Client: The target is a bacterial cupin type-2 domain-containing protein.

Target sequence: MTAPAPPAGGNLFDGCPGTGEGEHFETLFANPALRIERIVSHGHPSPAGFWYDQDDDEWVILMAGRAELAFADGRTLALQAGDWVSLPAHCRHRVESVSADAVWLAVHCCAGGGKP

Starting minibinder: GMSAAEIKRYFREAERDGTDFDEPFEALEEFLEENGYDELLEQVREIRRNPSRGSHQEIKRILRILLNA

Consultant: Every structure and binding effect discussed here is a computed prediction rather than a measurement.

Client: What does the first step, R53Q in a binder loop, do?

Consultant: Predicted binding is far weaker. The binder's Arg53 forms a salt bridge with the target's Glu23 and lies against its Phe25, Ile39, Tyr52, Val95 and Trp104. With glutamine, no reliable bound arrangement emerges. Being shorter and uncharged, it probably cannot both cover those nonpolar surfaces and pair with the acid. Arg53 stays.

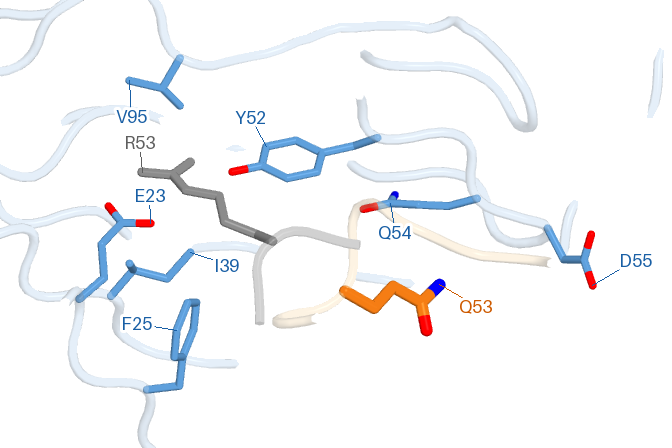
R53Q overlaid on the earlier design's pose, with the old side chain gray, the new one orange and target residues, including Glu23, Phe25, Ile39 and Tyr52, blue. Dashes in these pictures mark polar contacts in a single prediction; the discussion ignores those that don't recur across predictions.

Client: How about R49K, in the third helix?

Consultant: It is predicted to be harmless, with no gain. Arg49 only grazes target Asp53, and lysine only grazes target Asp53 and Asp55. The swap preserves a positive charge at a marginal contact, which may be why little changes. It is not kept.

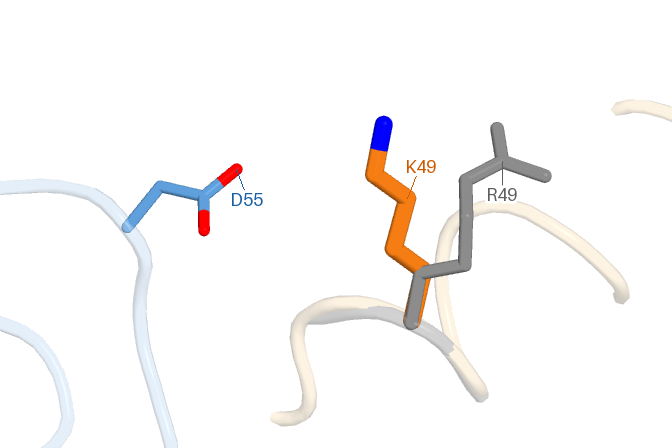
R49K beside target Asp55.

Client: And H56Y, in the fourth helix?

Consultant: This variant outperforms the starting design in silico. His56 rests against target Pro47, while tyrosine reaches both Pro47 and Phe50. Its larger ring plausibly suits these two nonpolar rings better. Elsewhere, binder Gln57 gains packing with target Glu23, and binder Arg64 forms a salt bridge with target Glu21. This becomes the best design so far.

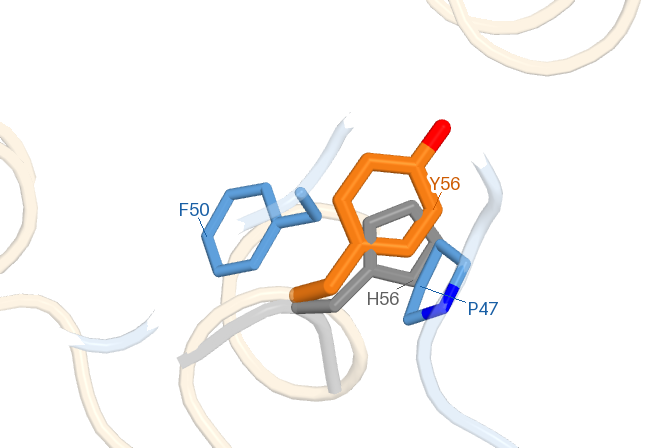
H56Y with target Pro47 and Phe50.

Client: What happens with P51E, in the loop before that helix?

Consultant: The predicted effect is strongly negative. Pro51 sits against target Phe50 and Asp53, and its backbone hydrogen bonds to that of Asp53. The glutamate variant cannot be placed on the target with confidence. Proline's rigidity may hold the loop in shape, whereas glutamate would loosen it and bring a negative charge near an aspartate. Pro51 stays.

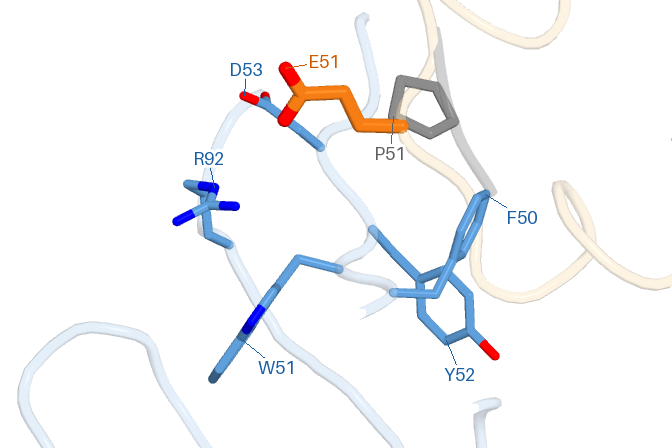
P51E overlaid on the earlier design's pose, with target Phe50, Trp51, Tyr52, Asp53 and Arg92.

Client: Back at position 56, how does Y56N fare?

Consultant: It underperforms the best design so far by a wide margin in silico. Asparagine still touches target Pro47 but loses Phe50. Binder Phe21 also loses target Gly49, and the bridge from binder Arg64 to target Glu21 disappears. Together with the histidine result, this suggests that the position needs enough ring surface to span Pro47 and Phe50. Tyr56 is retained.

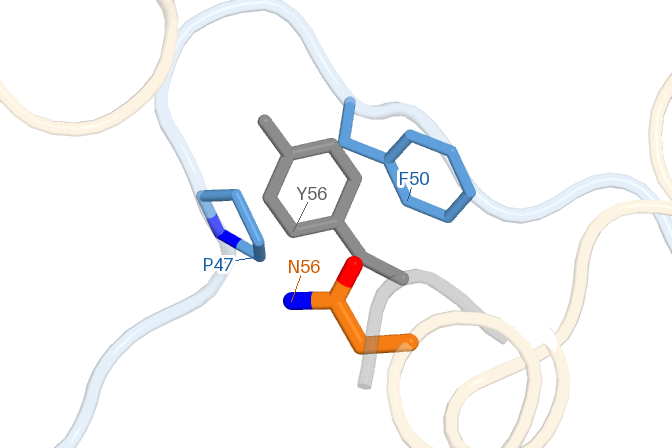
Y56N with target Pro47 and Phe50.

Client: What about its neighbor, with Q57D?

Consultant: The modelled interaction gets much weaker. Gln57 lies against target Gly22 and Glu23 and hydrogen bonds to the Glu23 backbone. Aspartate merely brushes those residues and target Phe25, while binder Phe21 trades target Gly49 for Pro47. A shorter side chain with no hydrogen to donate, carrying the same charge as Glu23, seems a poor match. The swap is dropped.

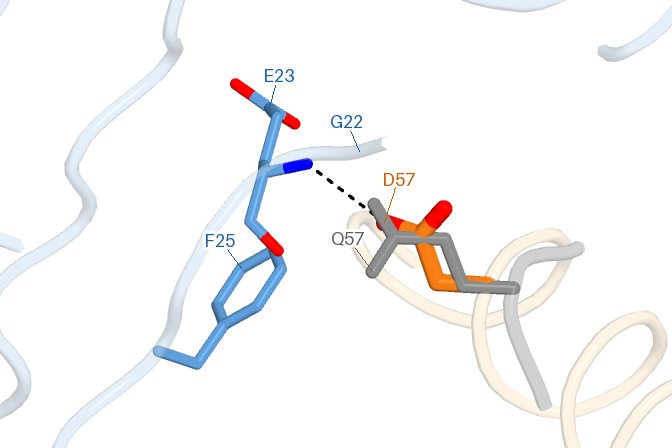
Q57D with target Gly22, Glu23 and Phe25.

Client: And the opposite charge, Q57R?

Consultant: That is predicted to be very harmful too. Arginine settles against target Phe25, giving up glutamine's contacts with Gly22 and Glu23, including the hydrogen bond. The binder also loses Phe21's contact with target Gly49 and Arg64's bridge to target Glu21. A nearby acid is evidently no guarantee that a positive residue helps, and the backbone bond may matter more. Gln57 stays.

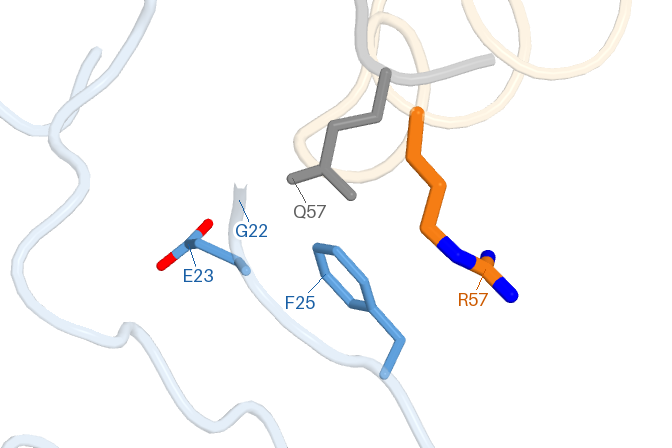
Q57R with target Gly22, Glu23 and Phe25.

Client: What does S55M do in the same helix?

Consultant: Predicted binding is much weaker. Ser55 sits against target Phe50, and with methionine there is no trustworthy model of the complex. One possibility is that the long side chain has no room where the helix approaches that ring. Serine is kept.

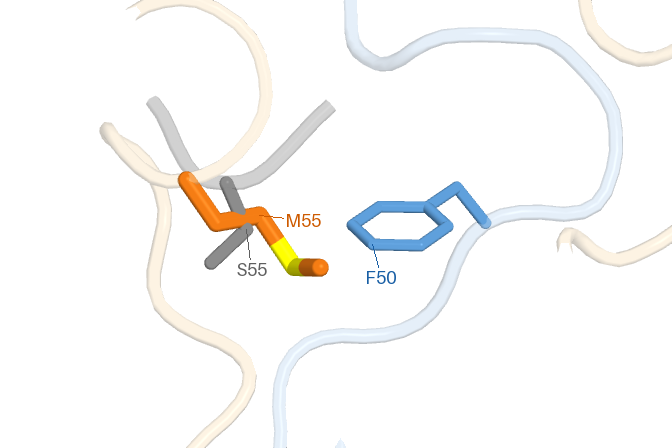
S55M beside target Phe50.

Client: How does F21Y, in the loop after the first helix, turn out?

Consultant: The predicted effect is positive. Phe21 contacts target Gly49 and Phe50. Tyrosine preserves that packing and adds a hydrogen bond to the backbone of target Ala48. The likely benefit is that its hydroxyl finds a polar partner while the ring does the same job as before. Tyr21 joins Tyr56 in the best design so far.

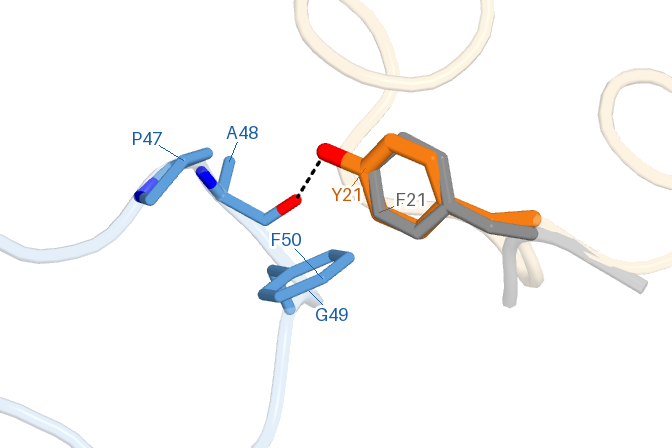
F21Y with target Pro47, Ala48, Gly49 and Phe50.

Client: And D17E, in the first helix?

Consultant: Predicted binding is essentially unchanged. Neither aspartate nor the longer glutamate makes lasting contact with the target, and the charge is the same. Asp17 stays.

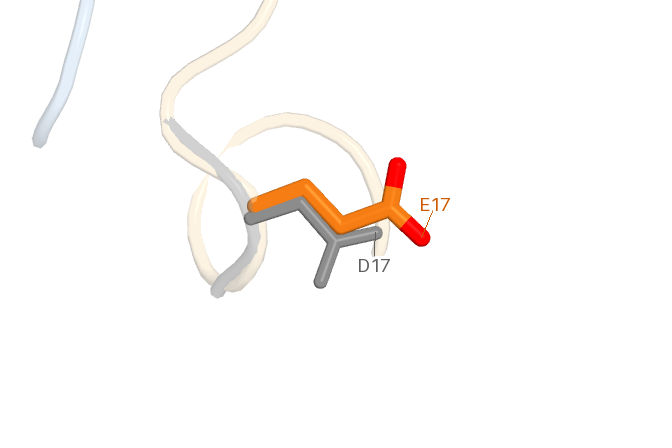
D17E, with no target residue close enough to be drawn.

Client: What comes of Q57K?

Consultant: It underperforms badly in silico. Glutamine's packing on target Gly22 and its bond to the Glu23 backbone give way to glancing contacts with target Glu23, His24 and Phe25. New hydrogen bonds appear, from binder Asn50 to target Asp55 and from binder Arg53 to target Ser41, but they apparently do not compensate. Lysine is not carried forward.

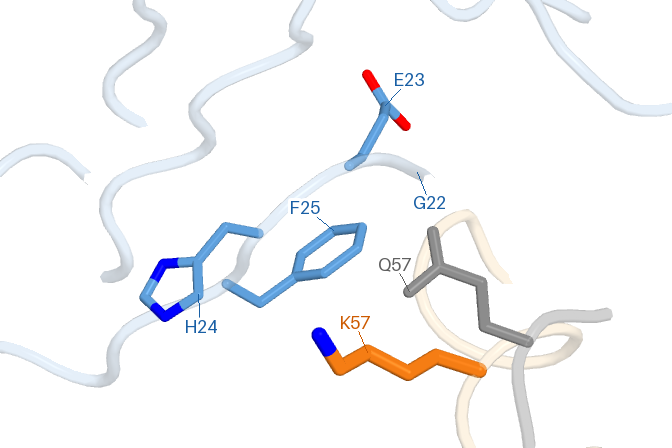
Q57K with target Gly22, Glu23, His24 and Phe25.

Client: What about an aromatic ring at position 53, with R53Y?

Consultant: The modelled interaction gets far weaker. Arginine's bridge to target Glu23 and its fit among the nonpolar residues have no clear replacement, as the variant's placement is uncertain. Tyrosine offers nonpolar surface, but it is rigid and neutral. Alongside R53Q, this suggests that the site favors a long, flexible chain with a positive tip. Arg53 remains.

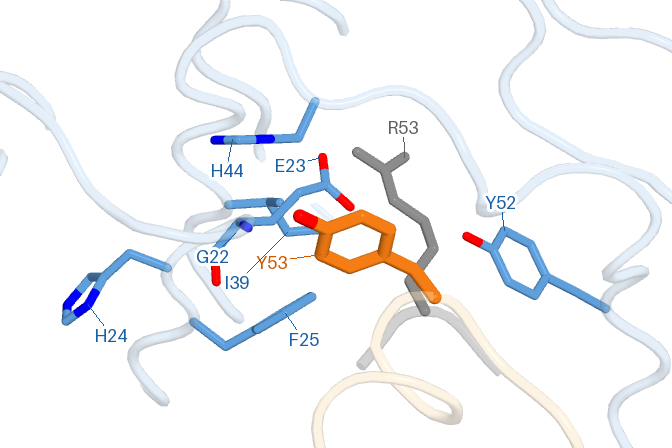
R53Y overlaid on the earlier design's pose, with target residues including Glu23, Phe25, Ile39 and Tyr52.

Client: And the same ring at position 57, Q57Y?

Consultant: This swap is predicted to be harmless, about level with the best design so far. Like glutamine, tyrosine touches target Gly22 and hydrogen bonds to the Glu23 backbone. It also leans on target Glu23 and Phe25, while binder Arg53 gains packing with Glu23 and a bond to target Ser41. The extra contacts bring no clear gain, so Gln57 stays. Still, both tolerated residues are neutral and make the backbone bond, while the charged ones all lose it, so that bond is probably what counts.

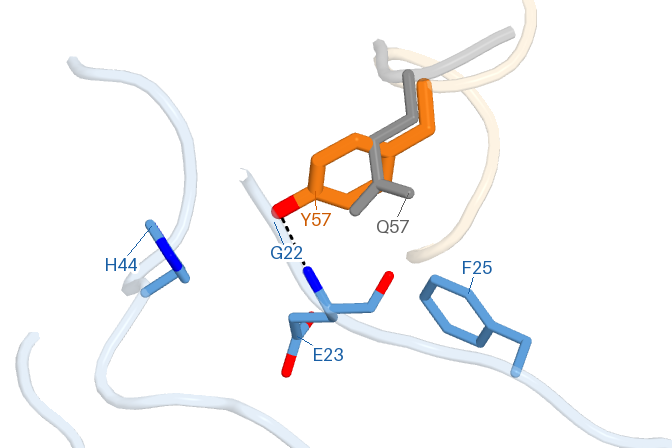
Q57Y with target Gly22, Glu23, Phe25 and His44.

Client: How does the step N50Q go, in the loop after the third helix?

Consultant: Predicted binding is stronger. Asn50 touches target Asp55 and hydrogen bonds to its backbone. Glutamine does the same, but also bonds to the Asp55 side chain and rests against target Gln54. Binder Arg49 gains a salt bridge with Asp55 as well. The extra methylene seems to give the amide better reach along this target loop. Gln50 enters the best design so far.

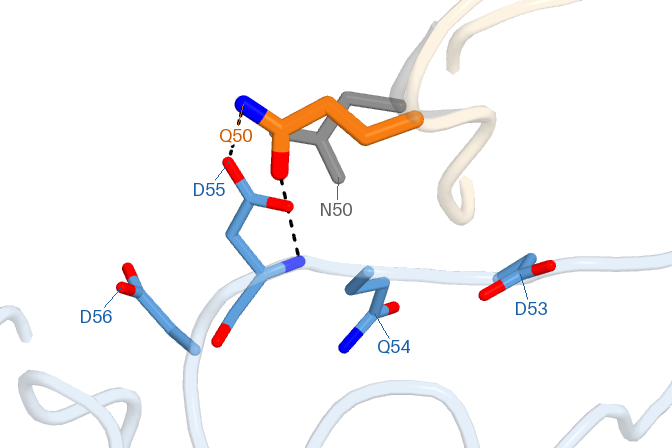
N50Q with target Asp53, Gln54, Asp55 and Asp56.

Client: What does E15A do in the first helix?

Consultant: The predicted effect is neutral. Glu15 lies against target Pro47, whereas alanine loses that contact and makes a backbone-to-backbone hydrogen bond with target Ala48. The loss and gain may cancel, or neither may matter much. Glu15 is kept.

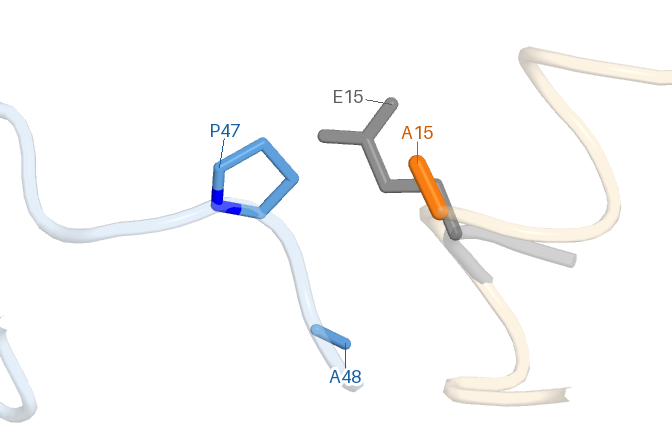
E15A with target Pro47 and Ala48.

Client: And F11W, earlier in that helix?

Consultant: It performs about the same in silico. Neither ring engages the target consistently. A close approach between the like charges of binder Glu46 and target Asp55 disappears, without evident benefit. Phe11 stays.

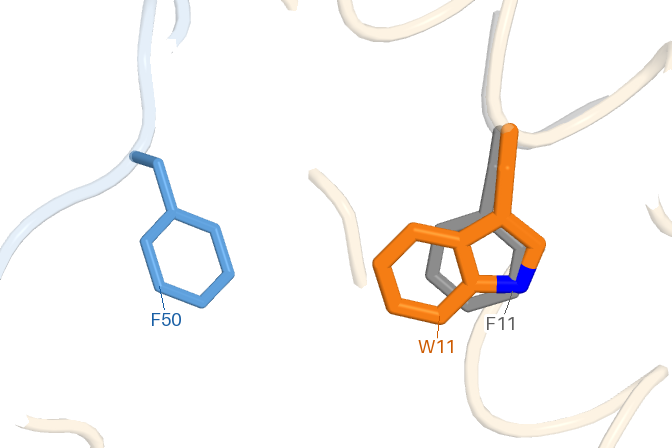
F11W with target Phe50.

Client: What about A14M, also in the first helix?

Consultant: The modelled interaction gets weaker. Alanine and methionine both only skim target Ala48, though binder Glu15 loses its contact with target Pro47. Since E15A gives up that contact at no net cost, the contacts do not fully explain this result. Ala14 is retained.

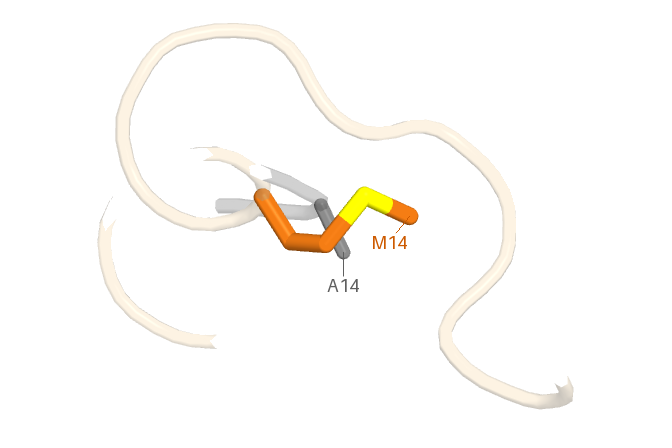
A14M, with no target residue near enough to be drawn.

Client: How does E26D, in the second helix, fare?

Consultant: Predicted binding holds steady. Neither acid has a persistent contact with the target, so shortening the side chain presumably leaves the interface alone. Glu26 stays.

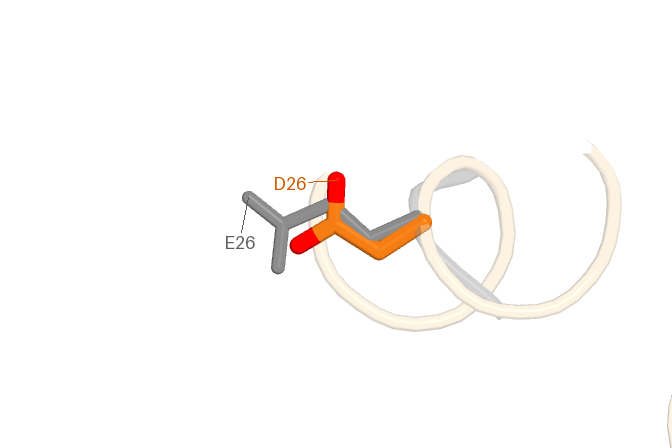
E26D, with no target residue close enough to be shown.

Client: Which design is best overall?

Consultant: The one carrying H56Y, F21Y and N50Q. It far outperforms the starting design in silico, and its interface is predicted with confidence.

Final minibinder: GMSAAEIKRYFREAERDGTDYDEPFEALEEFLEENGYDELLEQVREIRRQPSRGSYQEIKRILRILLNA

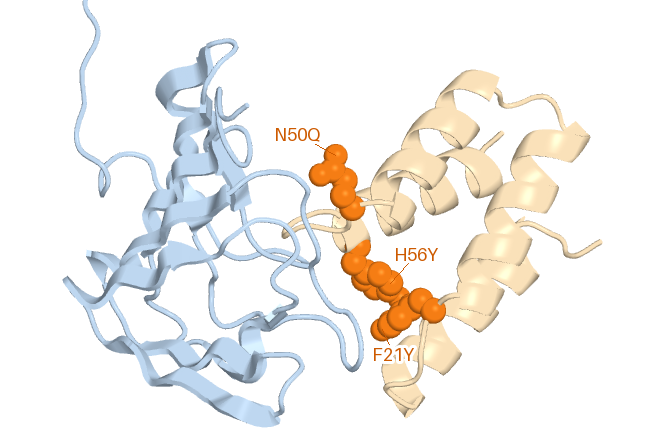
The whole final complex, with the target pale blue, the binder pale orange and the side chains that differ from the start as orange spheres.

Client: So what does this target want from a binder?

Consultant: The predictions favor an interface carried by binder positions 50 to 57, with support from position 21. Arginine is preferred at 53, where it pairs with target Glu23 and lies against target Phe25, Ile39, Tyr52, Val95 and Trp104.

They also favor surrounding the target's Phe50, which the binder does with Tyr21, its own Phe25, Pro51, Ser55 and Tyr56. That suggests keeping a rigid proline at 51, a small side chain at 55 and a ring at 56 large enough to cover target Pro47 as well.

For the target's exposed loop backbone, the favored partners are neutral side chains that can hydrogen bond: tyrosine at 21 for Ala48, glutamine at 50 for Asp55, and glutamine or tyrosine at 57 for Glu23. Binder Arg49 and Arg64 add salt bridges to target Asp55 and Glu21, although no swap isolates what those bridges contribute.

The predictions argue against glutamine or tyrosine at 53, glutamate at 51, methionine at 55 or 14, a small amide at 56 and a charge of either sign at 57. Conservative swaps at 11, 17 and 26, which lack steady contacts, offer little. The predicted gains all come from modestly extending a side chain that already touches the target, so that it keeps its partners and reaches another.